# Nanobody substitutions against a DUF2218 protein

The target is a DUF2218 domain-containing protein from Gammaproteobacteria, and the sequence used may be a single domain of it.

Target sequence: MTLSATAHVVTATPARYINRLCKHFAHRVPVSHDEQQGRIEFDLGLGLLRAEGDGLTLAVESATPEGLERLKEIVGSHFVRVAWQEELDLEWSA

The binder is a 113-residue nanobody (VHH).

Starting design: DVQLQASGGGSVQAGGSLRLSCVASQNISIETPMGWYRQVPGSQRERVALILGDKTEYAGSVEGRFTISRDNAKNSIYLQMNNLKPEDSAVYYCRARTSRTYWGQGTQVTVSS

Modelled complex:
Amino acid sequence: MTLSATAHVVTATPARYINRLCKHFAHRVPVSHDEQQGRIEFDLGLGLLRAEGDGLTLAVESATPEGLERLKEIVGSHFVRVAWQEELDLEWSA
Amino acid sequence: DVQLQASGGGSVQAGGSLRLSCVASQNISIETPMGWYRQVPGSQRERVALILGDKTEYAGSVEGRFTISRDNAKNSIYLQMNNLKPEDSAVYYCRARTSRTYWGQGTQVTVSS
């Protein structure tokens, strides 16, 4: 059973954030990305990024609640550091 | 779960100074964006100052008068407010952003003419 959580943020520059996030993690884990999507394969599960609608959707998946919370922290914390100048609050669905 | 405790508010006359402190309940990384916001009744909270590592940013209305700083050993940020004006009167809130956004309960600043 796979647990998941998503957060959506409004931004005019989703591709920039996909690129920045994916390049950060590519030194440690398998990553693929383009201007529309990103996929980050952590030991604990999966990070997904997608330019859609009016911004960027971040998603994480893990087999355990502990892994899911850890991935929200890993992906979310790095995103808010990259986006520190924007008024973007992450609200995760789960 | 992070709790933020803001303090240092009070009443001063125009031209005076105050120093606000915000203490986090847990160790917060130097890479955690933090900041000060303020709100007058009936209005939205507005950004006053932001800090990330050694980078800072200020609202135009406070630039040159307010200074944000960080002491990671004490898990704290500060706002030094100089040359205060009546329009600076508000409840001041600190904020920390990790995978979630955390707000302090606020501290009242009142500047009389």
């Amino acid at each position: 059973m796979t647990l998941s959580a998503t957060a959506h943020v409004v931004t005019a520059t989703p591709a920039r954030y996909i690129n920045r996030l994916c390049k950060h993690f590519a030194h440690r884990v398998p990553v693929s990305h383009d201007e529309q999507q990103g996929r980050i394969e952590f030991d604990l599960g999966l990070g997904l990024l997608r330019a859609e609608g009016d911004g960027l959707t971040l998603a994480v998946e893990s087999a355990t609640p502990e892994g899911l919370e850890r991935l929200k922290e890993i992906v979310g914390s790095h995103f808010v550091r990259v986006a520190w100048q924007e008024e973007l609050d992450l609200e995760w669905s789960a | 779960d992070v709790q933020l405790q803001a303090s240092g508010g009070g009443s001063v006359q125009a031209g005076g100074s105050l120093r606000l402190s915000c203490v986090a309940s847990q160790n917060i990384s130097i890479e955690t964006p933090m900041g000060w916001y303020r709100q007058v009744p009936g209005s939205q909270r507005e950004r006053v100052a932001l800090i990330l590592g050694d980078k800072t940013e200020y609202a135009g209305s406070v630039e040159g008068r307010f200074t944000i700083s960080r002491d990671n050993a004490k898990n704290s940020i500060y706002l030094q407010m100089n040359n205060l004006k009546p329009e600076d009167s508000a409840v001041y809130y600190c904020r920390a952003r990790t995978s979630r956004t955390y707000w302090g309960q606020g501290t009242q600043v009142t500047v009389s003419s």

The site spans helical target residues from Glu69 to Gln85 and loop residues from Glu87 to Trp92, mixing acidic side chains with the nonpolar Val80 and Trp84. Numbering is sequential along each chain and follows no antibody scheme.

All structures and binding outcomes here are computed predictions, not measurements. Each mutant carries substitutions in the binder and is compared with the parent, the best design so far.

## L52R and R95S

Binder Leu52, in CDR2, rests on target Trp84, while Arg95, in CDR3, forms salt bridges with target Glu87 and Asp89. The mutant is inferior by the score. Arg52 touches target Arg81 and Trp84, but Ser95 makes no lasting contact, and binder Arg97 loses its hydrogen bond to the target Glu86 backbone. Removing positive charge beside the acidic loop is a plausible cause.

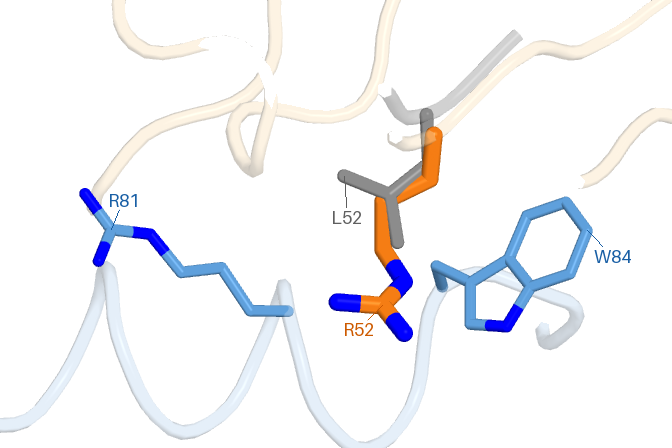
L52R beside target Arg81 and Trp84, with the old side chain gray, the new one orange and target residues blue. The close-ups each come from a single predicted structure, whose polar contacts are dashed; the discussion ignores those that don't recur across predictions.

## R95L and T98F

Binder Arg95 pairs with the acidic loop, and its CDR3 neighbor Thr98 grazes target Glu73, Gly76, Ser77 and Val80. The result is a large predicted loss, with no reliable placement of the binder. Leucine cannot form salt bridges, and phenylalanine may crowd the helix.

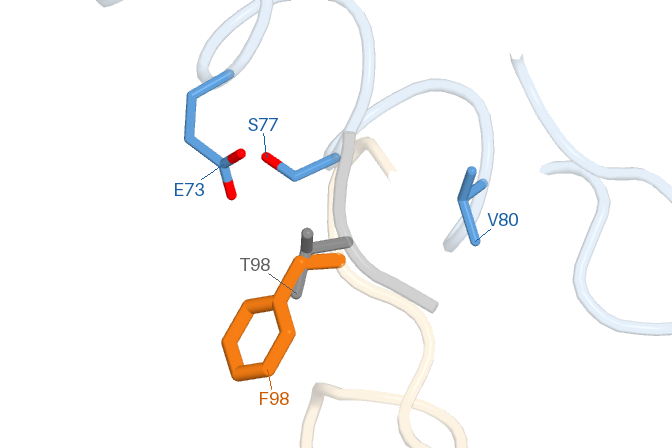
T98F with target Glu73, Ser77 and Val80.

## E31G and S99E

Binder Glu31, in CDR1, lies against target Arg81. Ser99, in CDR3, touches target Glu73 and Gly76, hydrogen-bonds to Glu73, and makes a backbone hydrogen bond to Trp92. A predicted loss follows. Gly31 gains a backbone hydrogen bond to Arg81, but Glu99 loses both of serine's bonds and puts a negative charge near Glu73, probably causing repulsion.

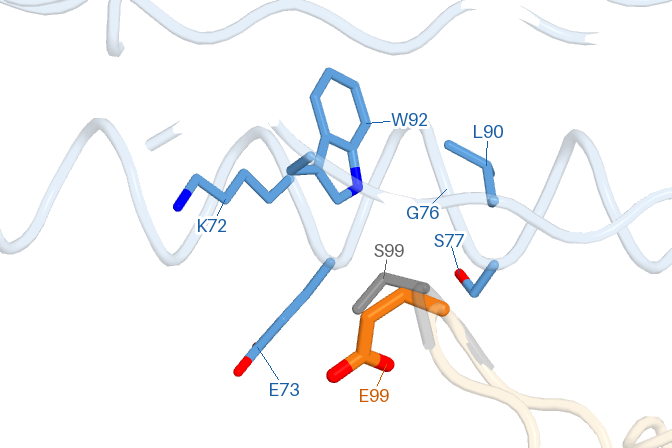
S99E with target Lys72, Glu73, Gly76, Ser77, Leu90 and Trp92.

## I51K and S99T

Binder Ile51, in CDR2, only brushes target Trp84, whereas Ser99 bonds to target Glu73 and Trp92. This mutant is far inferior by the score and has no dependable binding geometry. Threonine keeps the hydroxyl but adds a branch, and lysine may disturb the nanobody's own packing.

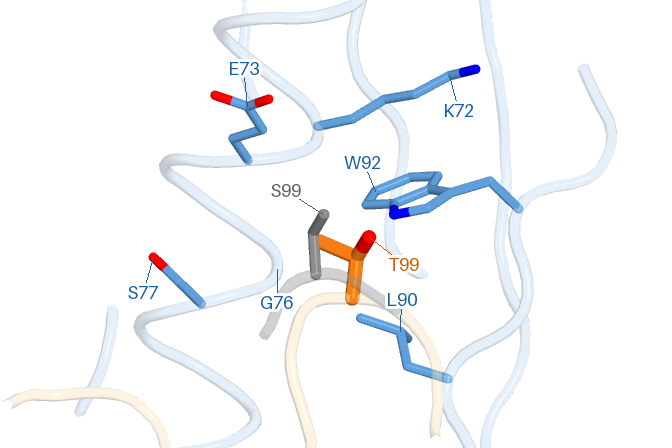
S99T with target Glu73, Gly76, Trp92 and their neighbors.

## E31D and P33Y

In CDR1, binder Glu31 contacts target Arg81, and Pro33 sits against target Val80, Arg81 and Trp84. The predicted loss is large, and the complex is uncertain. Tyrosine may not fit where the compact proline ring does, though the shorter acid could also contribute.

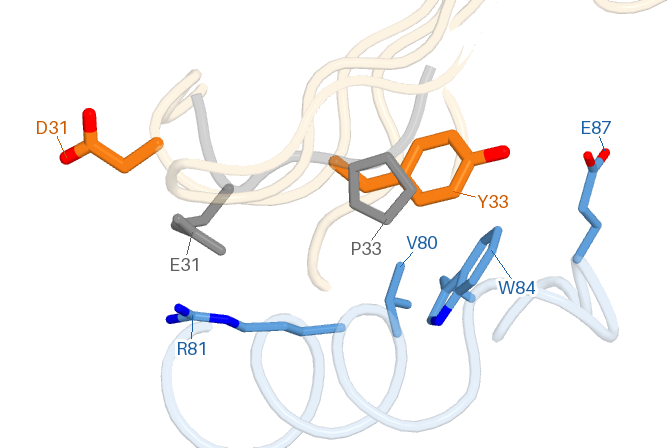
P33Y and E31D with target Val80, Arg81, Trp84 and Glu87.

## L50V and T98I

Binder Leu50, in CDR2, leans on target Trp84, and Thr98 skims the target helix. By the score, the pair is much inferior, with no trustworthy pose. Valine may fall short of the tryptophan, while isoleucine removes a polar group near target Glu73 and Ser77.

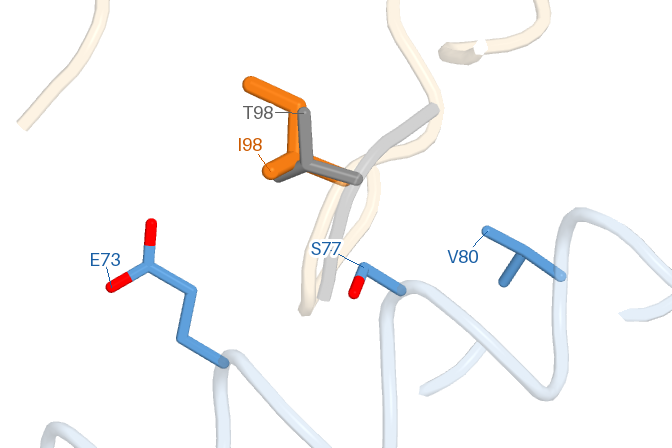
T98I with target Glu73, Ser77 and Val80.

## K55Y and R100P

Binder Lys55, in CDR2, lies along target Trp84, while Arg100, in CDR3, has no stable contact. Changing both brings a large predicted loss and leaves the docking unresolved. Proline restricts the backbone and might distort CDR3, but the tyrosine could equally be responsible.

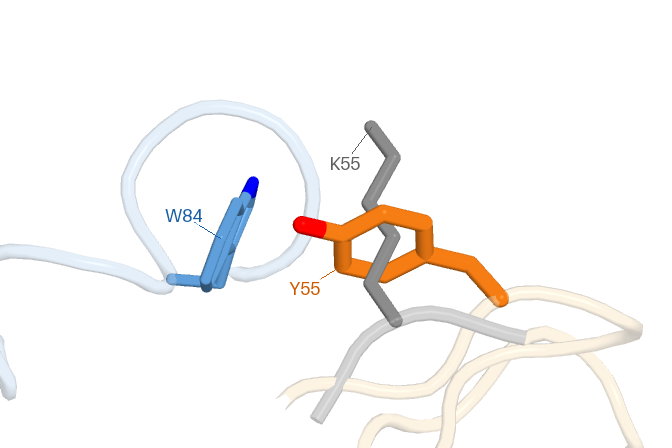
K55Y with target Trp84.

## L52I and R97M

Binder Leu52 touches target Trp84. Arg97, in CDR3, rests on target Val80 and hydrogen-bonds to the backbone of Glu86 and Leu88. The mutant is far inferior by the score, and its placement is unreliable. Methionine cannot donate those hydrogen bonds, which suggests that nonpolar length alone is insufficient.

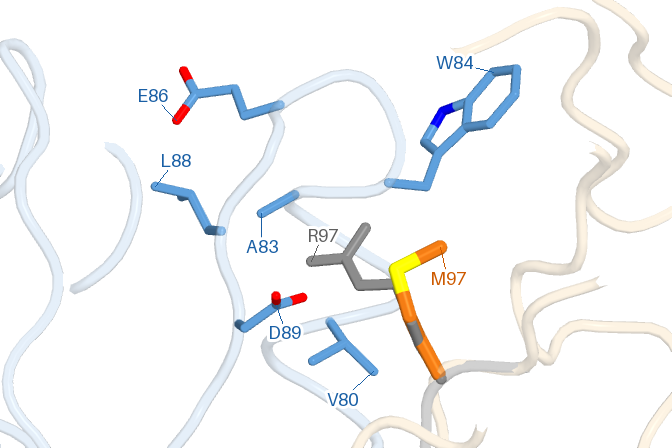
R97M, overlaid on the parent's pose, with target Val80, Trp84, Glu86, Leu88 and their neighbors.

## I51Y and T98V

Both binder residues are marginal contacts, Ile51 at target Trp84 and Thr98 along the helix. The predicted loss is large, with no convincing complex. Such light contacts do not explain it; a change in the nanobody's loop shapes is one possibility.

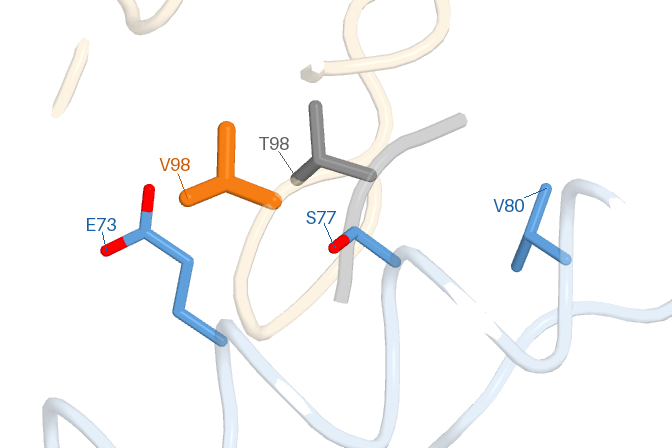
T98V with target Glu73, Ser77 and Val80.

## S99F and T101S

Binder Ser99 bonds to target Glu73 and Trp92, and Thr101, in CDR3, both touches and hydrogen-bonds to target Asp89. The score is essentially unchanged, so the parent stays. Phe99 gives up serine's bonds but lies against target Lys72, Glu73 and Gly76, with a backbone hydrogen bond to Ser77. Ser101 keeps only the hydrogen bond to Asp89. The ring's wider contact may offset what is lost.

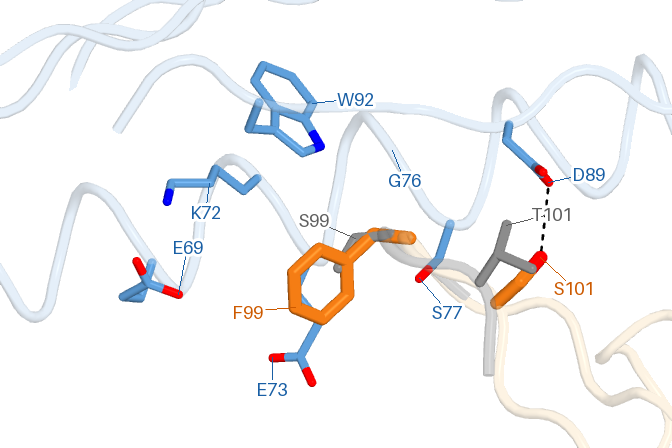
S99F and T101S with target Lys72, Glu73, Gly76, Ser77, Asp89 and their neighbors.

## R95K and T98Q

Binder Arg95 bridges target Glu87 and Asp89, and Thr98 lightly meets the helix. This time there is a predicted gain, and the mutant becomes the parent. Lys95 keeps both salt bridges, and Gln98 remains a glancing contact. Binder Leu50 and Arg97 now touch target Glu87. Arg97 also trades its bond to the Glu86 backbone for one to the Trp84 backbone and pairs with Asp89. Lysine may let its neighbors settle against the loop, although neither substitution is tested alone.

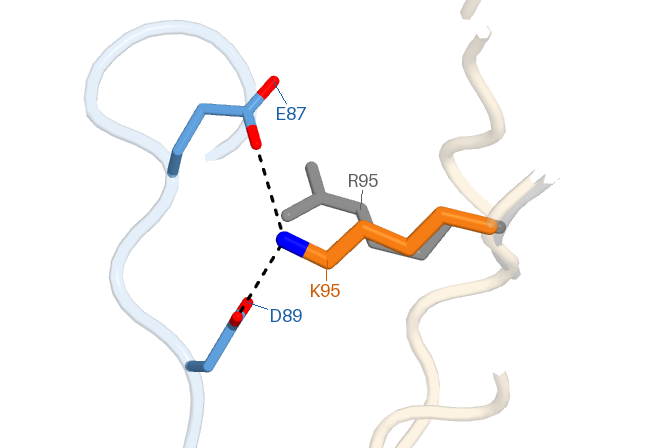
R95K with target Glu87 and Asp89.

## R97G and S99Y

Binder Arg97 now contacts target Val80, Trp84, Glu87, Leu88 and Asp89, while Ser99 still bonds to target Glu73 and Trp92. The outcome is a large predicted loss without a credible pose. Glycine removes a well-connected side chain and loosens the backbone, which could mask any effect of the tyrosine.

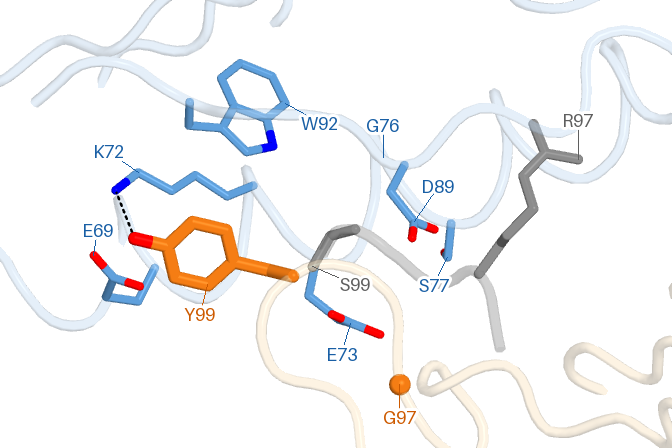
S99Y and R97G with target Glu69, Glu73, Asp89, Trp92 and their neighbors.

## E31I and Q98S

Binder Glu31 rests on target Arg81, and Gln98 grazes the helix. The score marks this mutant as inferior. Ile31 still touches Arg81 but offers no opposite charge, and Ser98 no longer reaches target Glu73. Either small change might account for the difference.

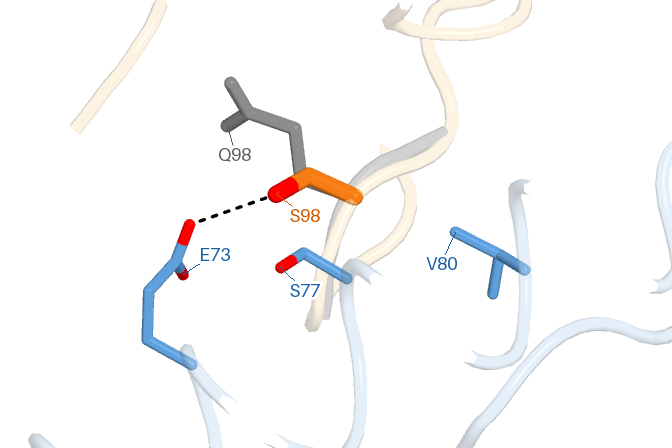
Q98S with target Glu73, Ser77 and Val80.

## P33A and S99N

Binder Pro33 sits by target Val80 and Trp84, and Ser99 bonds to target Glu73 and Trp92. A large predicted loss results, with the binder's position uncertain. With alanine here and tyrosine earlier, proline's shape or rigidity appears to matter, though each comes with a second substitution.

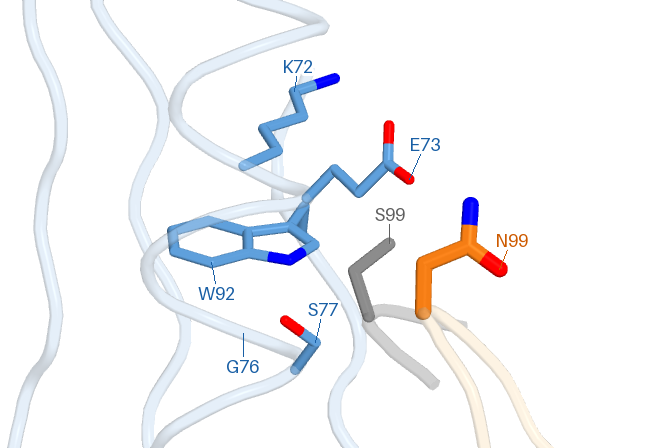
S99N with target Lys72, Glu73, Gly76, Ser77 and Trp92.

## L50F and L52V

Both binder leucines touch target Trp84, with Leu50 also reaching Glu87 and Leu52 reaching Arg81. The mutant is far inferior by the score and has no well-defined pose. The new side chains are still nonpolar, so the fit around the tryptophan probably depends on shape as well.

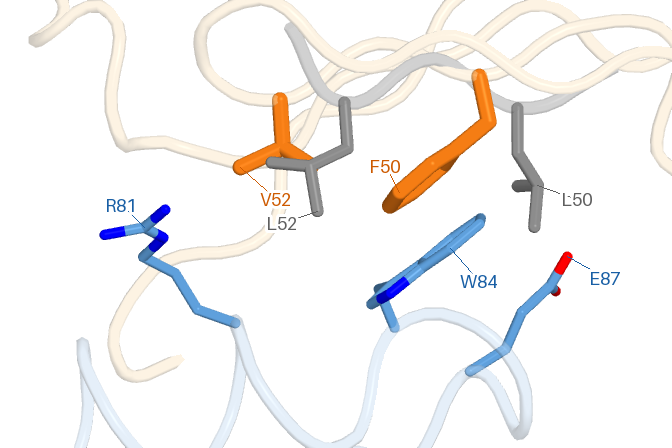
L50F and L52V with target Arg81, Trp84 and Glu87.

## L52F and S99Q

Binder Leu52 lies against target Arg81 and Trp84, and Ser99 against target Glu73 and Gly76. The predicted loss is large, and no pose can be trusted. Phenylalanine may be too bulky here, while glutamine may not reproduce serine's short-range hydrogen bond.

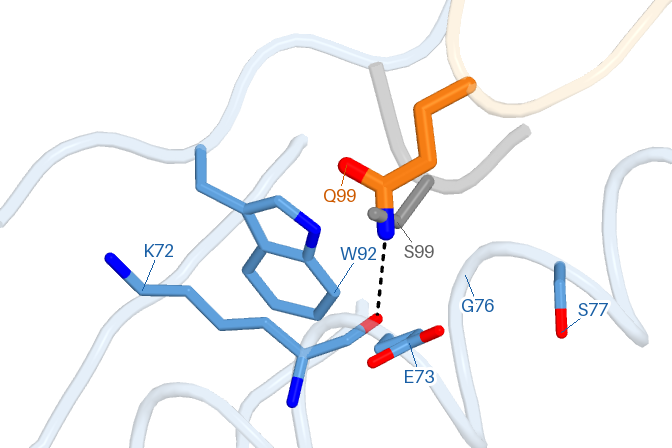
S99Q with target Lys72, Glu73, Gly76, Ser77 and Trp92.

## E31D and L52W

Binder Glu31 and Leu52 both touch target Arg81, and Leu52 also meets Trp84. By the score, this combination is greatly inferior, with an uncertain complex. Tryptophan may crowd the site, but E31D also appears in an earlier large predicted loss, so the cause is ambiguous.

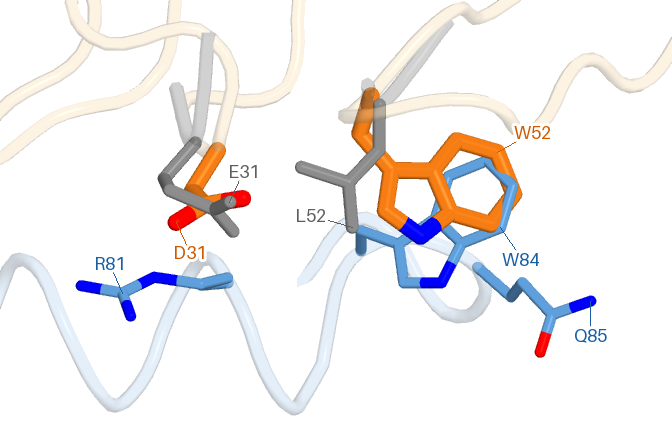
L52W and E31D, overlaid on the parent's pose, with target Arg81, Trp84 and Gln85.

## L50Y and S99T

Binder Leu50 contacts target Trp84 and Glu87, and Ser99 bonds to target Glu73 and Trp92. The pair gives a large predicted loss and no reliable docking. It echoes the results with L50F and the earlier S99T, so a ring at 50, a branch at 99, or both may fit poorly.

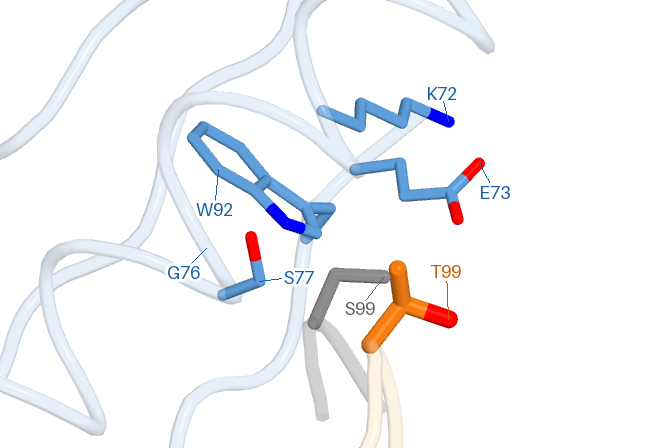
S99T with target Lys72, Glu73, Gly76, Ser77 and Trp92.

## L50I and S99Y

Binder Leu50 rests on target Trp84 and Glu87, while Ser99 holds target Glu73 and Trp92. The mutant is superior by the score and becomes the parent. Ile50 touches only Trp84. Tyr99 lies along target Glu69, Lys72, Glu73 and Gly76, hydrogen-bonds to Glu69 in place of Glu73, and keeps the backbone bond to Trp92. Binder Arg100 gains a salt bridge to Glu69, though it nears the like-charged Lys72, and Arg97 shifts its packing from Val80 to Trp84.

The longer reach along the helix probably helps, although Ile50 may share the credit. The earlier large predicted loss with S99Y suggests that tyrosine cannot make up for removing Arg97.

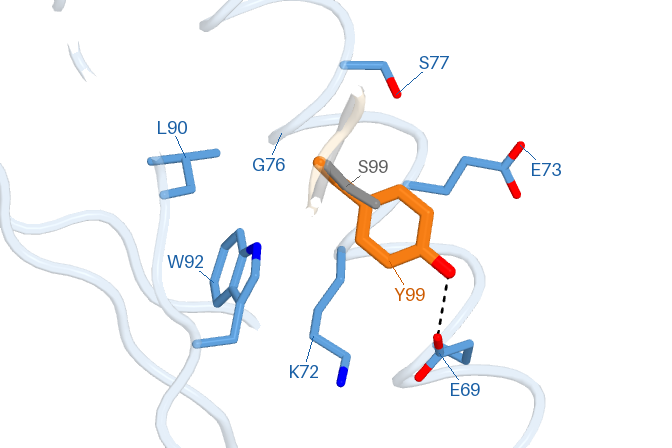
S99Y with target Glu69, Lys72, Glu73, Gly76, Trp92 and their neighbors.

## The best design

The best design carries L50I, R95K, T98Q and S99Y. It shows a large predicted gain over the start, and its modelled interface is moderately confident.

Final sequence: DVQLQASGGGSVQAGGSLRLSCVASQNISIETPMGWYRQVPGSQRERVAIILGDKTEYAGSVEGRFTISRDNAKNSIYLQMNNLKPEDSAVYYCKARQYRTYWGQGTQVTVSS

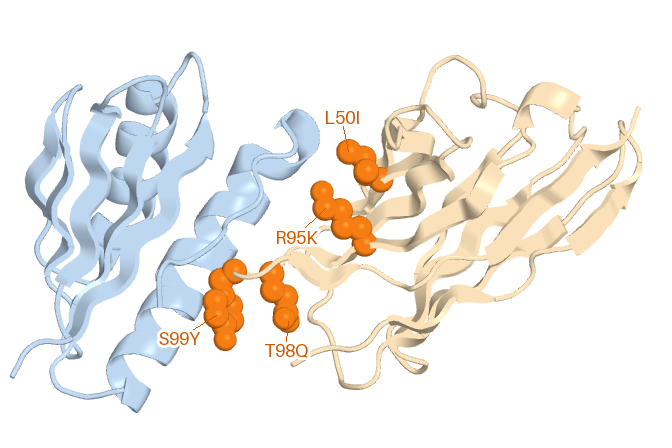
The whole final complex, with the target pale blue, the binder pale orange and side chains that differ from the start as orange spheres.

## What this target wants from a binder

At the target's acidic loop, the predictions favor positive charge: binder Lys95 for Glu87 and Asp89, and Arg97 for Asp89 and the nearby backbone. Binder Tyr37 and Arg47 in the framework also hold target Glu87, and binder Glu57 bonds to target Gln85, though none of these is varied.

Around target Trp84, they favor binder Pro33, Lys55 and mid-sized aliphatic residues, with isoleucine or leucine at 50 and leucine at 52. Along the target helix, they favor binder Glu31 by Arg81, glutamine at 98, and Tyr99 with Arg100 reaching Glu69.

The predictions disfavor uncharged residues at binder positions 95 and 97, rings or valine at 50 and 52, nonpolar residues at 98, and glutamate, threonine or amides at 99. Because every substitution is tested in a pair, these preferences remain inferences.